Engineer: The target is beta-L-arabinobiosidase (hypBA2) from Bifidobacterium longum subsp. longum: TNVDSASKSTTNVAKDADVTGTTYAEKDTNYPAKNAVDGKTVMESFWGTKGSENKTDTLNIKFKDGKQKIDDIRLYFYQSSSSQTISGYAEPANYKLEYQKDDGTWAPIADQVRTPNYAGANYNRIQFTPVETTTIRVTFTPQAGMAVGVKEIEAYNT

The starting antibody Fv, numbered sequentially along each chain, is: VH: QVQLVQSGAEVKKPGASVKVSCKAFGYTFTGHALHWVRQAPGQGLEWVGWINPNSGDTNYAQKFQGRVTMTRDTSISTAYMELSRLRSDDTAVYYCARVRWGYDAFDIWGQGTMVTVSS VL: DIQMTQSPSSVSASVGDRVTIACRASESISSYLNWYQQRPGKAPQLLIYAASRLQSGVPSRFSGSGSGTDFTLTINSLQPEDFATYYCQQSWYYPWTFGGGTKLEIK

Structure prediction before any mutation:
Amino acid sequence: TNVDSASKSTTNVAKDADVTGTTYAEKDTNYPAKNAVDGKTVMESFWGTKGSENKTDTLNIKFKDGKQKIDDIRLYFYQSSSSQTISGYAEPANYKLEYQKDDGTWAPIADQVRTPNYAGANYNRIQFTPVETTTIRVTFTPQAGMAVGVKEIEAYNT
Amino acid sequence: QVQLVQSGAEVKKPGASVKVSCKAFGYTFTGHALHWVRQAPGQGLEWVGWINPNSGDTNYAQKFQGRVTMTRDTSISTAYMELSRLRSDDTAVYYCARVRWGYDAFDIWGQGTMVTVSS
Amino acid sequence: DIQMTQSPSSVSASVGDRVTIACRASESISSYLNWYQQRPGKAPQLLIYAASRLQSGVPSRFSGSGSGTDFTLTINSLQPEDFATYYCQQSWYYPWTFGGGTKLEIK
Repeated sequence: TNVDSASKSTTNVAKDADVTGTTYAEKDTNYPAKNAVDGKTVMESFWGTKGSENKTDTLNIKFKDGKQKIDDIRLYFYQSSSSQTISGYAEPANYKLEYQKDDGTWAPIADQVRTPNYAGANYNRIQFTPVETTTIRVTFTPQAGMAVGVKEIEAYNT
Repeated sequence: QVQLVQSGAEVKKPGASVKVSCKAFGYTFTGHALHWVRQAPGQGLEWVGWINPNSGDTNYAQKFQGRVTMTRDTSISTAYMELSRLRSDDTAVYYCARVRWGYDAFDIWGQGTMVTVSS
Repeated sequence: DIQMTQSPSSVSASVGDRVTIACRASESISSYLNWYQQRPGKAPQLLIYAASRLQSGVPSRFSGSGSGTDFTLTINSLQPEDFATYYCQQSWYYPWTFGGGTKLEIK
């Protein structure tokens, strides 16, 4: 159906997505990639890259229900505090949002409005010109000496 | 109108330091990363590093680590790049440039500041 | 570091000609490839971002293509004002790096 006339949705299409293709995934961490799509934004459920020697790490999100129209992504970062036993995590220095085109190649998501503009310590909302895709990925550049923890990534058609 | 205006040309001797300023107009200064790029005479472009004007966090190219310091004064929407222990091969035009979020492209450039290092 | 190899280093062409400039990354940069035009004595200006998207105010005779490691800037129907040096630049990860430049001379 035409996306201009379609009803907006409050359904998070990234929930329980296939995270195959994520770098520094299950075997290398106690905080596996599936934690970023389990629908929980709490501190004990996150994908963590501590120990990664990669310059960047990529979270790959293949929607369980196939091609979706989305225009709104929400990212929740884990940040360590002095009162917690899990240390060494902070929001990334930068993150890159891409969608997979029908020909299998990747493109940056266009016309992004980020709130906040920099990676925020917890909640980040990214609104953009709608795309239709089966798969998104987010590539994180960590702050020096830190690792990236992603509590959740959500995707909506708002 | 969105623009970046840099301080004037500098002539320095080897071993000295230089501090170049970059003042932002027409946009929220703290809302965009600011990068520094240099160009030696007749040569290509070389990335020096960046500053987050909101937090003050910086990231420097390895070859400048220990010699470059990037700072800002948010009250006057101005960023600074200081390069110390200058040598003749630091002779270059130094540009500040704003990054367009999401695409990570330099959409606004300052006019450049020529720094000449000669004995 | 990601090395950006740009070719040719220089080209002479006539007004009205079509010119193609190539840029190759030493590893995949997805589509985070930008093109800049630098006229003599001036700061660089953004032409193309995200490999193929035209910056506002840039004439439609400029176009970009490619993804992964191989990218192309094409200039159709060259104009006298296109005399400049062109740089590709990757913004995939730090340090951000530029190609060596292509100097375009108009006959």

Analyst: All structures and binding outcomes here are computed predictions rather than measurements.

Engineer: What happens with A to G at VH position 33 and W to Y at VL position 92?

Analyst: This candidate ranks slightly worse and is set aside. VH G33 gains a backbone hydrogen bond to target Y118. However, VL W92 covers target K96, E98 and T139, while the smaller tyrosine reaches only K96, a loss that may outweigh the gain.

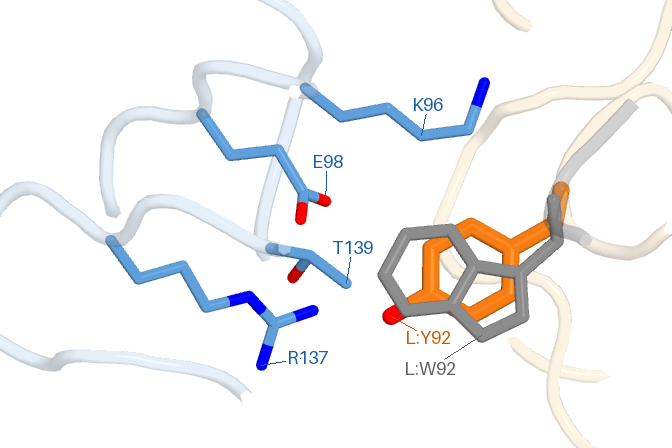
W to Y at VL position 92, with the old side chain gray, the new one orange, and target K96, E98, R137 and T139 blue. In every panel, a dashed line is a polar contact in that particular model; some don't hold up in repeat predictions, and the text doesn't count them.

Engineer: And D to N at VH position 57, with N to I at VH position 59?

Analyst: Predicted binding is stronger, and this becomes the parent sequence. VH D57 only grazes target Q143, whereas asparagine, whose amide can both donate and accept, hydrogen-bonds to it. VH I59 merely brushes target A93, so the new bond seems the likelier contributor.

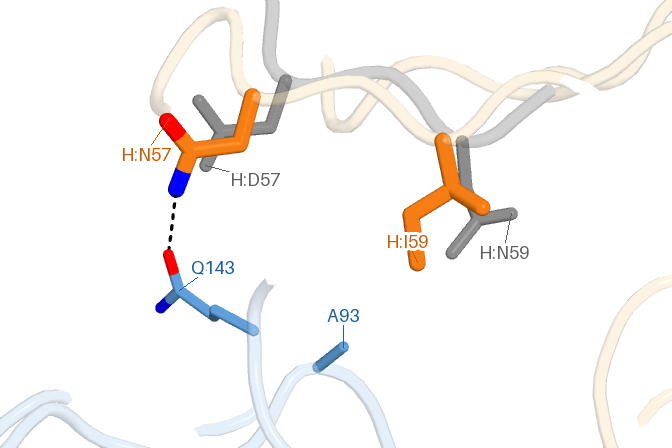
D to N at VH position 57 and N to I at VH position 59, with target A93 and Q143.

Engineer: What about reverting both and adding D to E at VH position 104?

Analyst: That is predicted to diminish binding, so the parent sequence stays. VH D104 hydrogen-bonds to target N94 and forms a salt bridge with target K96. Glutamate keeps the charge but hardly engages either, perhaps being too long. The bond to target Q143 also goes, so blame may be shared.

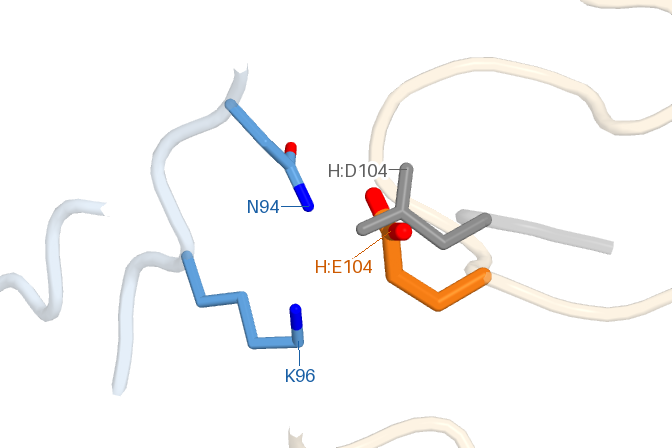
D to E at VH position 104, with target N94 and K96.

Engineer: Suppose those two reversions come with N to Y at VH position 54?

Analyst: The candidate probably ranks worse and is dropped. Tyrosine still lies against target Y118 but lacks the hydrogen bond from VH N54. The bond to target Q143 disappears, the pose shifts, and contacts with target N94, E98 and A110 are lost.

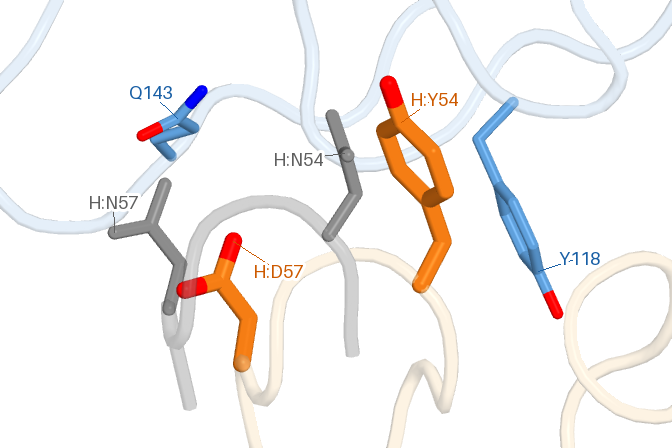
N to Y at VH position 54 and N to D at VH position 57, with target Y118 and Q143.

Engineer: How do S to V at VL position 31 and W to Y at VL position 92 fare?

Analyst: They give a far poorer predicted binder, which is discarded. Valine rests on target P108 as serine does, while tyrosine again gives up target E98 and T139. The antibody shifts, rearranging VH contacts around target N117 and Y118 and losing the bond to Q143. Neither edit's effect is isolated.

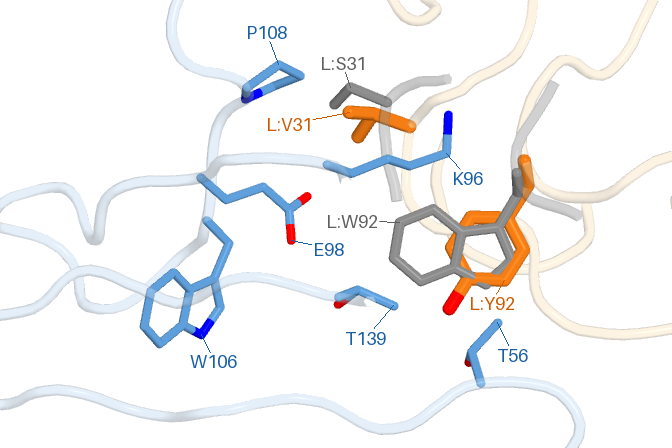
S to V at VL position 31 and W to Y at VL position 92, with target K96, E98, P108 and T139.

Engineer: What of I to N at VH position 59 with W to Y at VL position 96?

Analyst: The pair is predicted to boost binding slightly, and both edits carry forward. VL W96 has no stable target contact, but tyrosine's hydroxyl can accept a hydrogen bond, and it gains one from target K96. Reverting VH position 59 gives up only a faint touch on target A93.

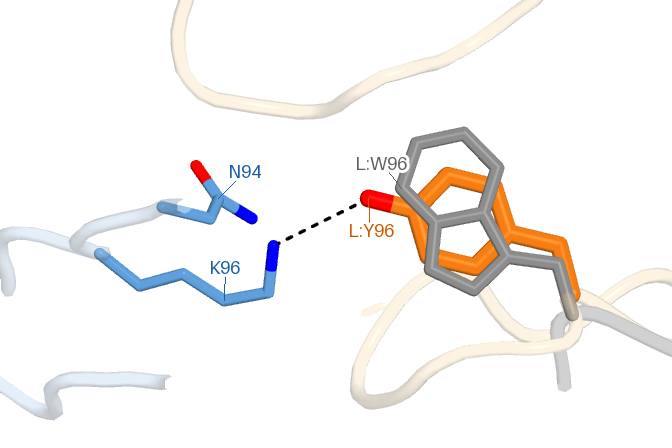
W to Y at VL position 96, with target N94 and K96.

Engineer: And Y to T at VL position 93, with Y to W at VL position 96?

Analyst: Predicted binding is slightly weaker, so the parent sequence holds. The ring of VL Y93 lies against target K55, T56 and T141, whereas threonine just skims T56. Tryptophan also forfeits the hydrogen bond to target K96.

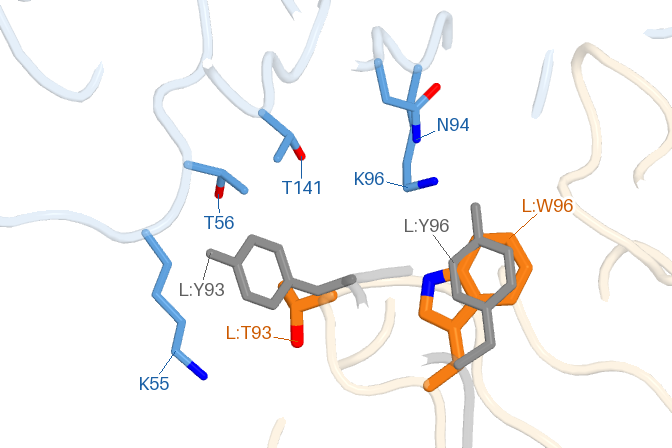
Y to T at VL position 93 and Y to W at VL position 96, with target K55, T56, K96 and T141.

Engineer: What if Y to T at VL position 93 accompanies R to Y at VH position 100 and S to E at VL position 28?

Analyst: This ranks slightly better and becomes the parent sequence. Threonine again sheds packing, and the other edited positions have no lasting target contact before or after. VH N57 now packs against target Q143, but the contacts don't clearly explain the gain. The result suggests that losing VL Y96 is what hurts the previous candidate.

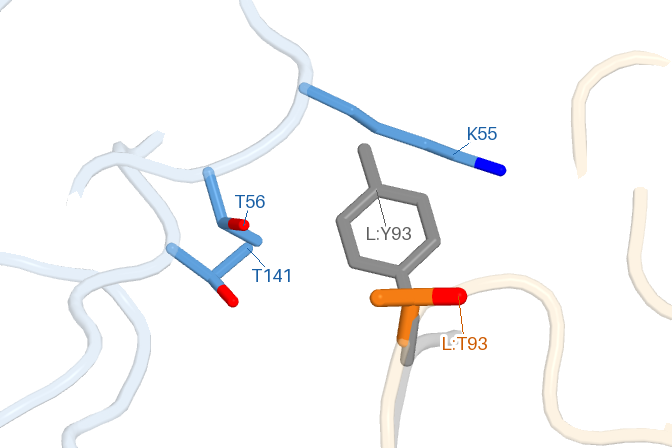
Y to T at VL position 93, with target K55, T56 and T141.

Engineer: How about G to A at VH position 102 and E to S at VL position 28?

Analyst: They are predicted to be neutral and aren't kept. Glycine grazes target Q112 and R114, and alanine's methyl settles against Q112, but VH N57 loses its packing on target Q143. VL position 28 has no settled contact either way.

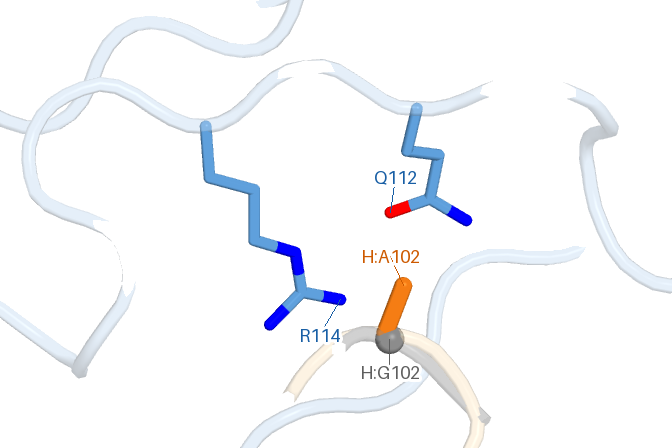
G to A at VH position 102, with target Q112 and R114.

Engineer: And A to S at VH position 33, W to Y at VH position 101 and E to S at VL position 28?

Analyst: The candidate ranks about the same, leaving the parent sequence in place. VH W101 lies against target N117, and tyrosine reaches target Y118 as well. Neither serine engages the target, and the packing on target Q143 is lost again.

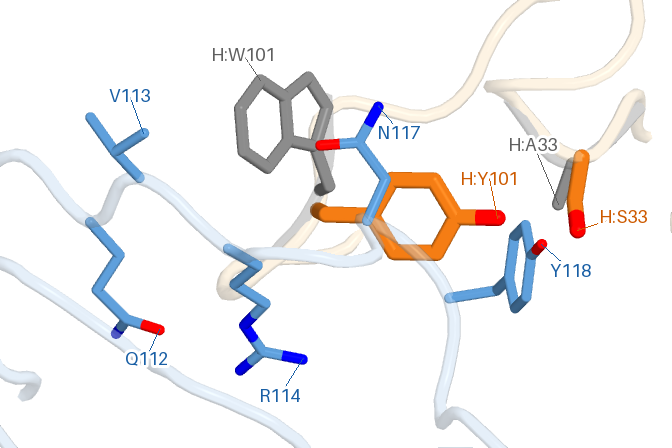
W to Y at VH position 101 and A to S at VH position 33, with target R114, N117 and Y118.

Engineer: What does N to Y at VH position 52 do, alongside E to S at VL position 28?

Analyst: The combination is predicted to be deleterious and is dropped. Tyrosine contacts target Y118 as asparagine does, but VH N54 loses its packing there and VH N57 lets go of target Q143. Since the VL edit also appears in neutral candidates, the bulky ring may be disturbing its loop.

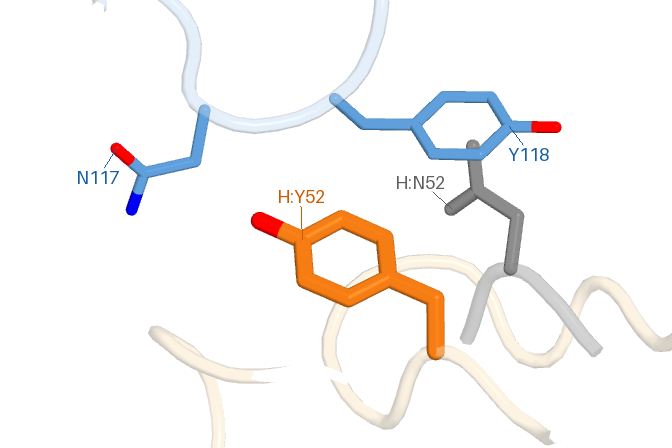
N to Y at VH position 52, with target N117 and Y118.

Engineer: What about just W to Y at VH position 101 and E to S at VL position 28?

Analyst: Predicted binding is essentially unchanged, and the parent sequence stays. Tyrosine again adds target Y118 to the contact with N117, while VH N57 loses its bond and packing with target Q143. Either aromatic ring seems to serve here.

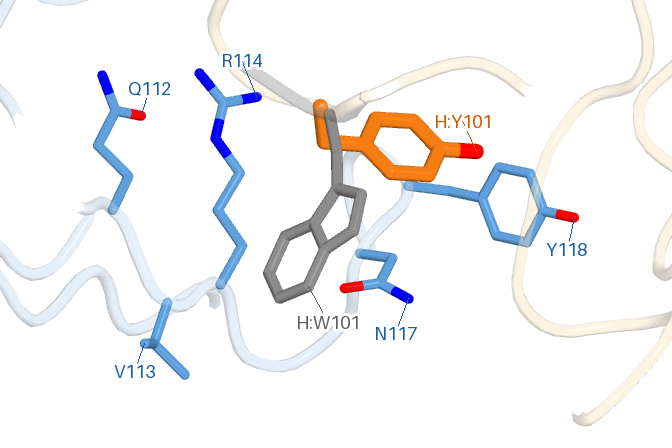
W to Y at VH position 101, with target R114, N117 and Y118.

Engineer: And within VH, N to H at position 52, W to H at position 101 and G to A at position 102?

Analyst: This ranks about level and isn't adopted. VH H52 keeps the packing on target Y118 and adds hydrogen bonds to N117. VH H101 reaches target R114 as well as N117, and VH A102 meets target Q112. Contacts lost at target Q143 and A110 may offset these gains.

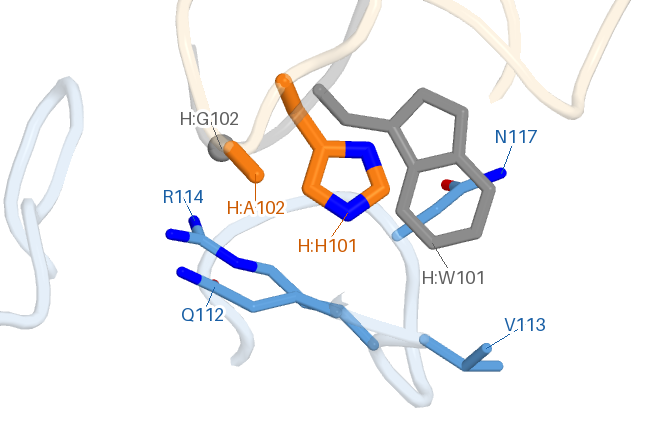
W to H at VH position 101 and G to A at VH position 102, with target Q112, R114 and N117.

Engineer: How do H to Y at VH position 32 and R to W at VL position 53 fare?

Analyst: They are predicted to be slightly beneficial, and both are kept. VH position 32 only brushes target N117 with either residue. VL R53 contacts target A110, while tryptophan's broad ring covers P108 too, plausibly suiting this nonpolar patch, though its effect isn't isolated.

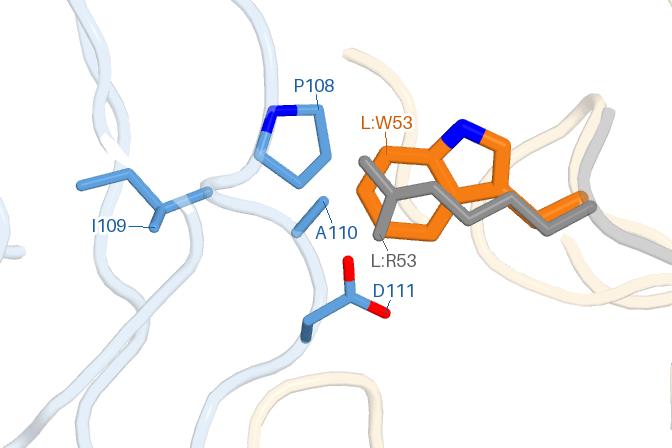
R to W at VL position 53, with target P108, I109, A110 and D111.

Engineer: Which candidate is best overall?

Analyst: That one, which ranks far better than the start and has a confidently predicted interface. It carries VH Y32, N57 and Y100, and VL E28, W53, T93 and Y96: VH: QVQLVQSGAEVKKPGASVKVSCKAFGYTFTGYALHWVRQAPGQGLEWVGWINPNSGNTNYAQKFQGRVTMTRDTSISTAYMELSRLRSDDTAVYYCARVYWGYDAFDIWGQGTMVTVSS VL: DIQMTQSPSSVSASVGDRVTIACRASEEISSYLNWYQQRPGKAPQLLIYAASWLQSGVPSRFSGSGSGTDFTLTINSLQPEDFATYYCQQSWTYPYTFGGGTKLEIK

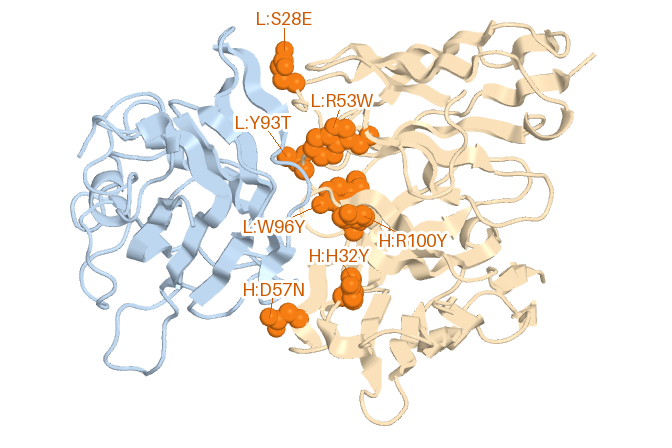
The final complex, with the target pale blue, the binder pale orange and side chains that differ from the start as orange spheres.

Engineer: So what does this target want from a binder?

Analyst: The predictions favor surrounding target K96 with a short acid at VH 104, the backbone of VL S91, and the rings of VL Y32 and W92. Tyrosine also seems preferred at VL 96, although its hydrogen bond isn't evident in the final model. The patch around target P108 suits aromatics at VH 103 and VL 53. Small amides at VH 54 and 57 hydrogen-bond to target Y118 and Q143, while VH 101 tolerates several rings against target N117.

The predictions disfavor candidates with tyrosine at VL 92, VH 52 or probably VH 54, or glutamate at VH 104, although each of these comes with other edits. New contacts seem to bring little when they displace existing ones.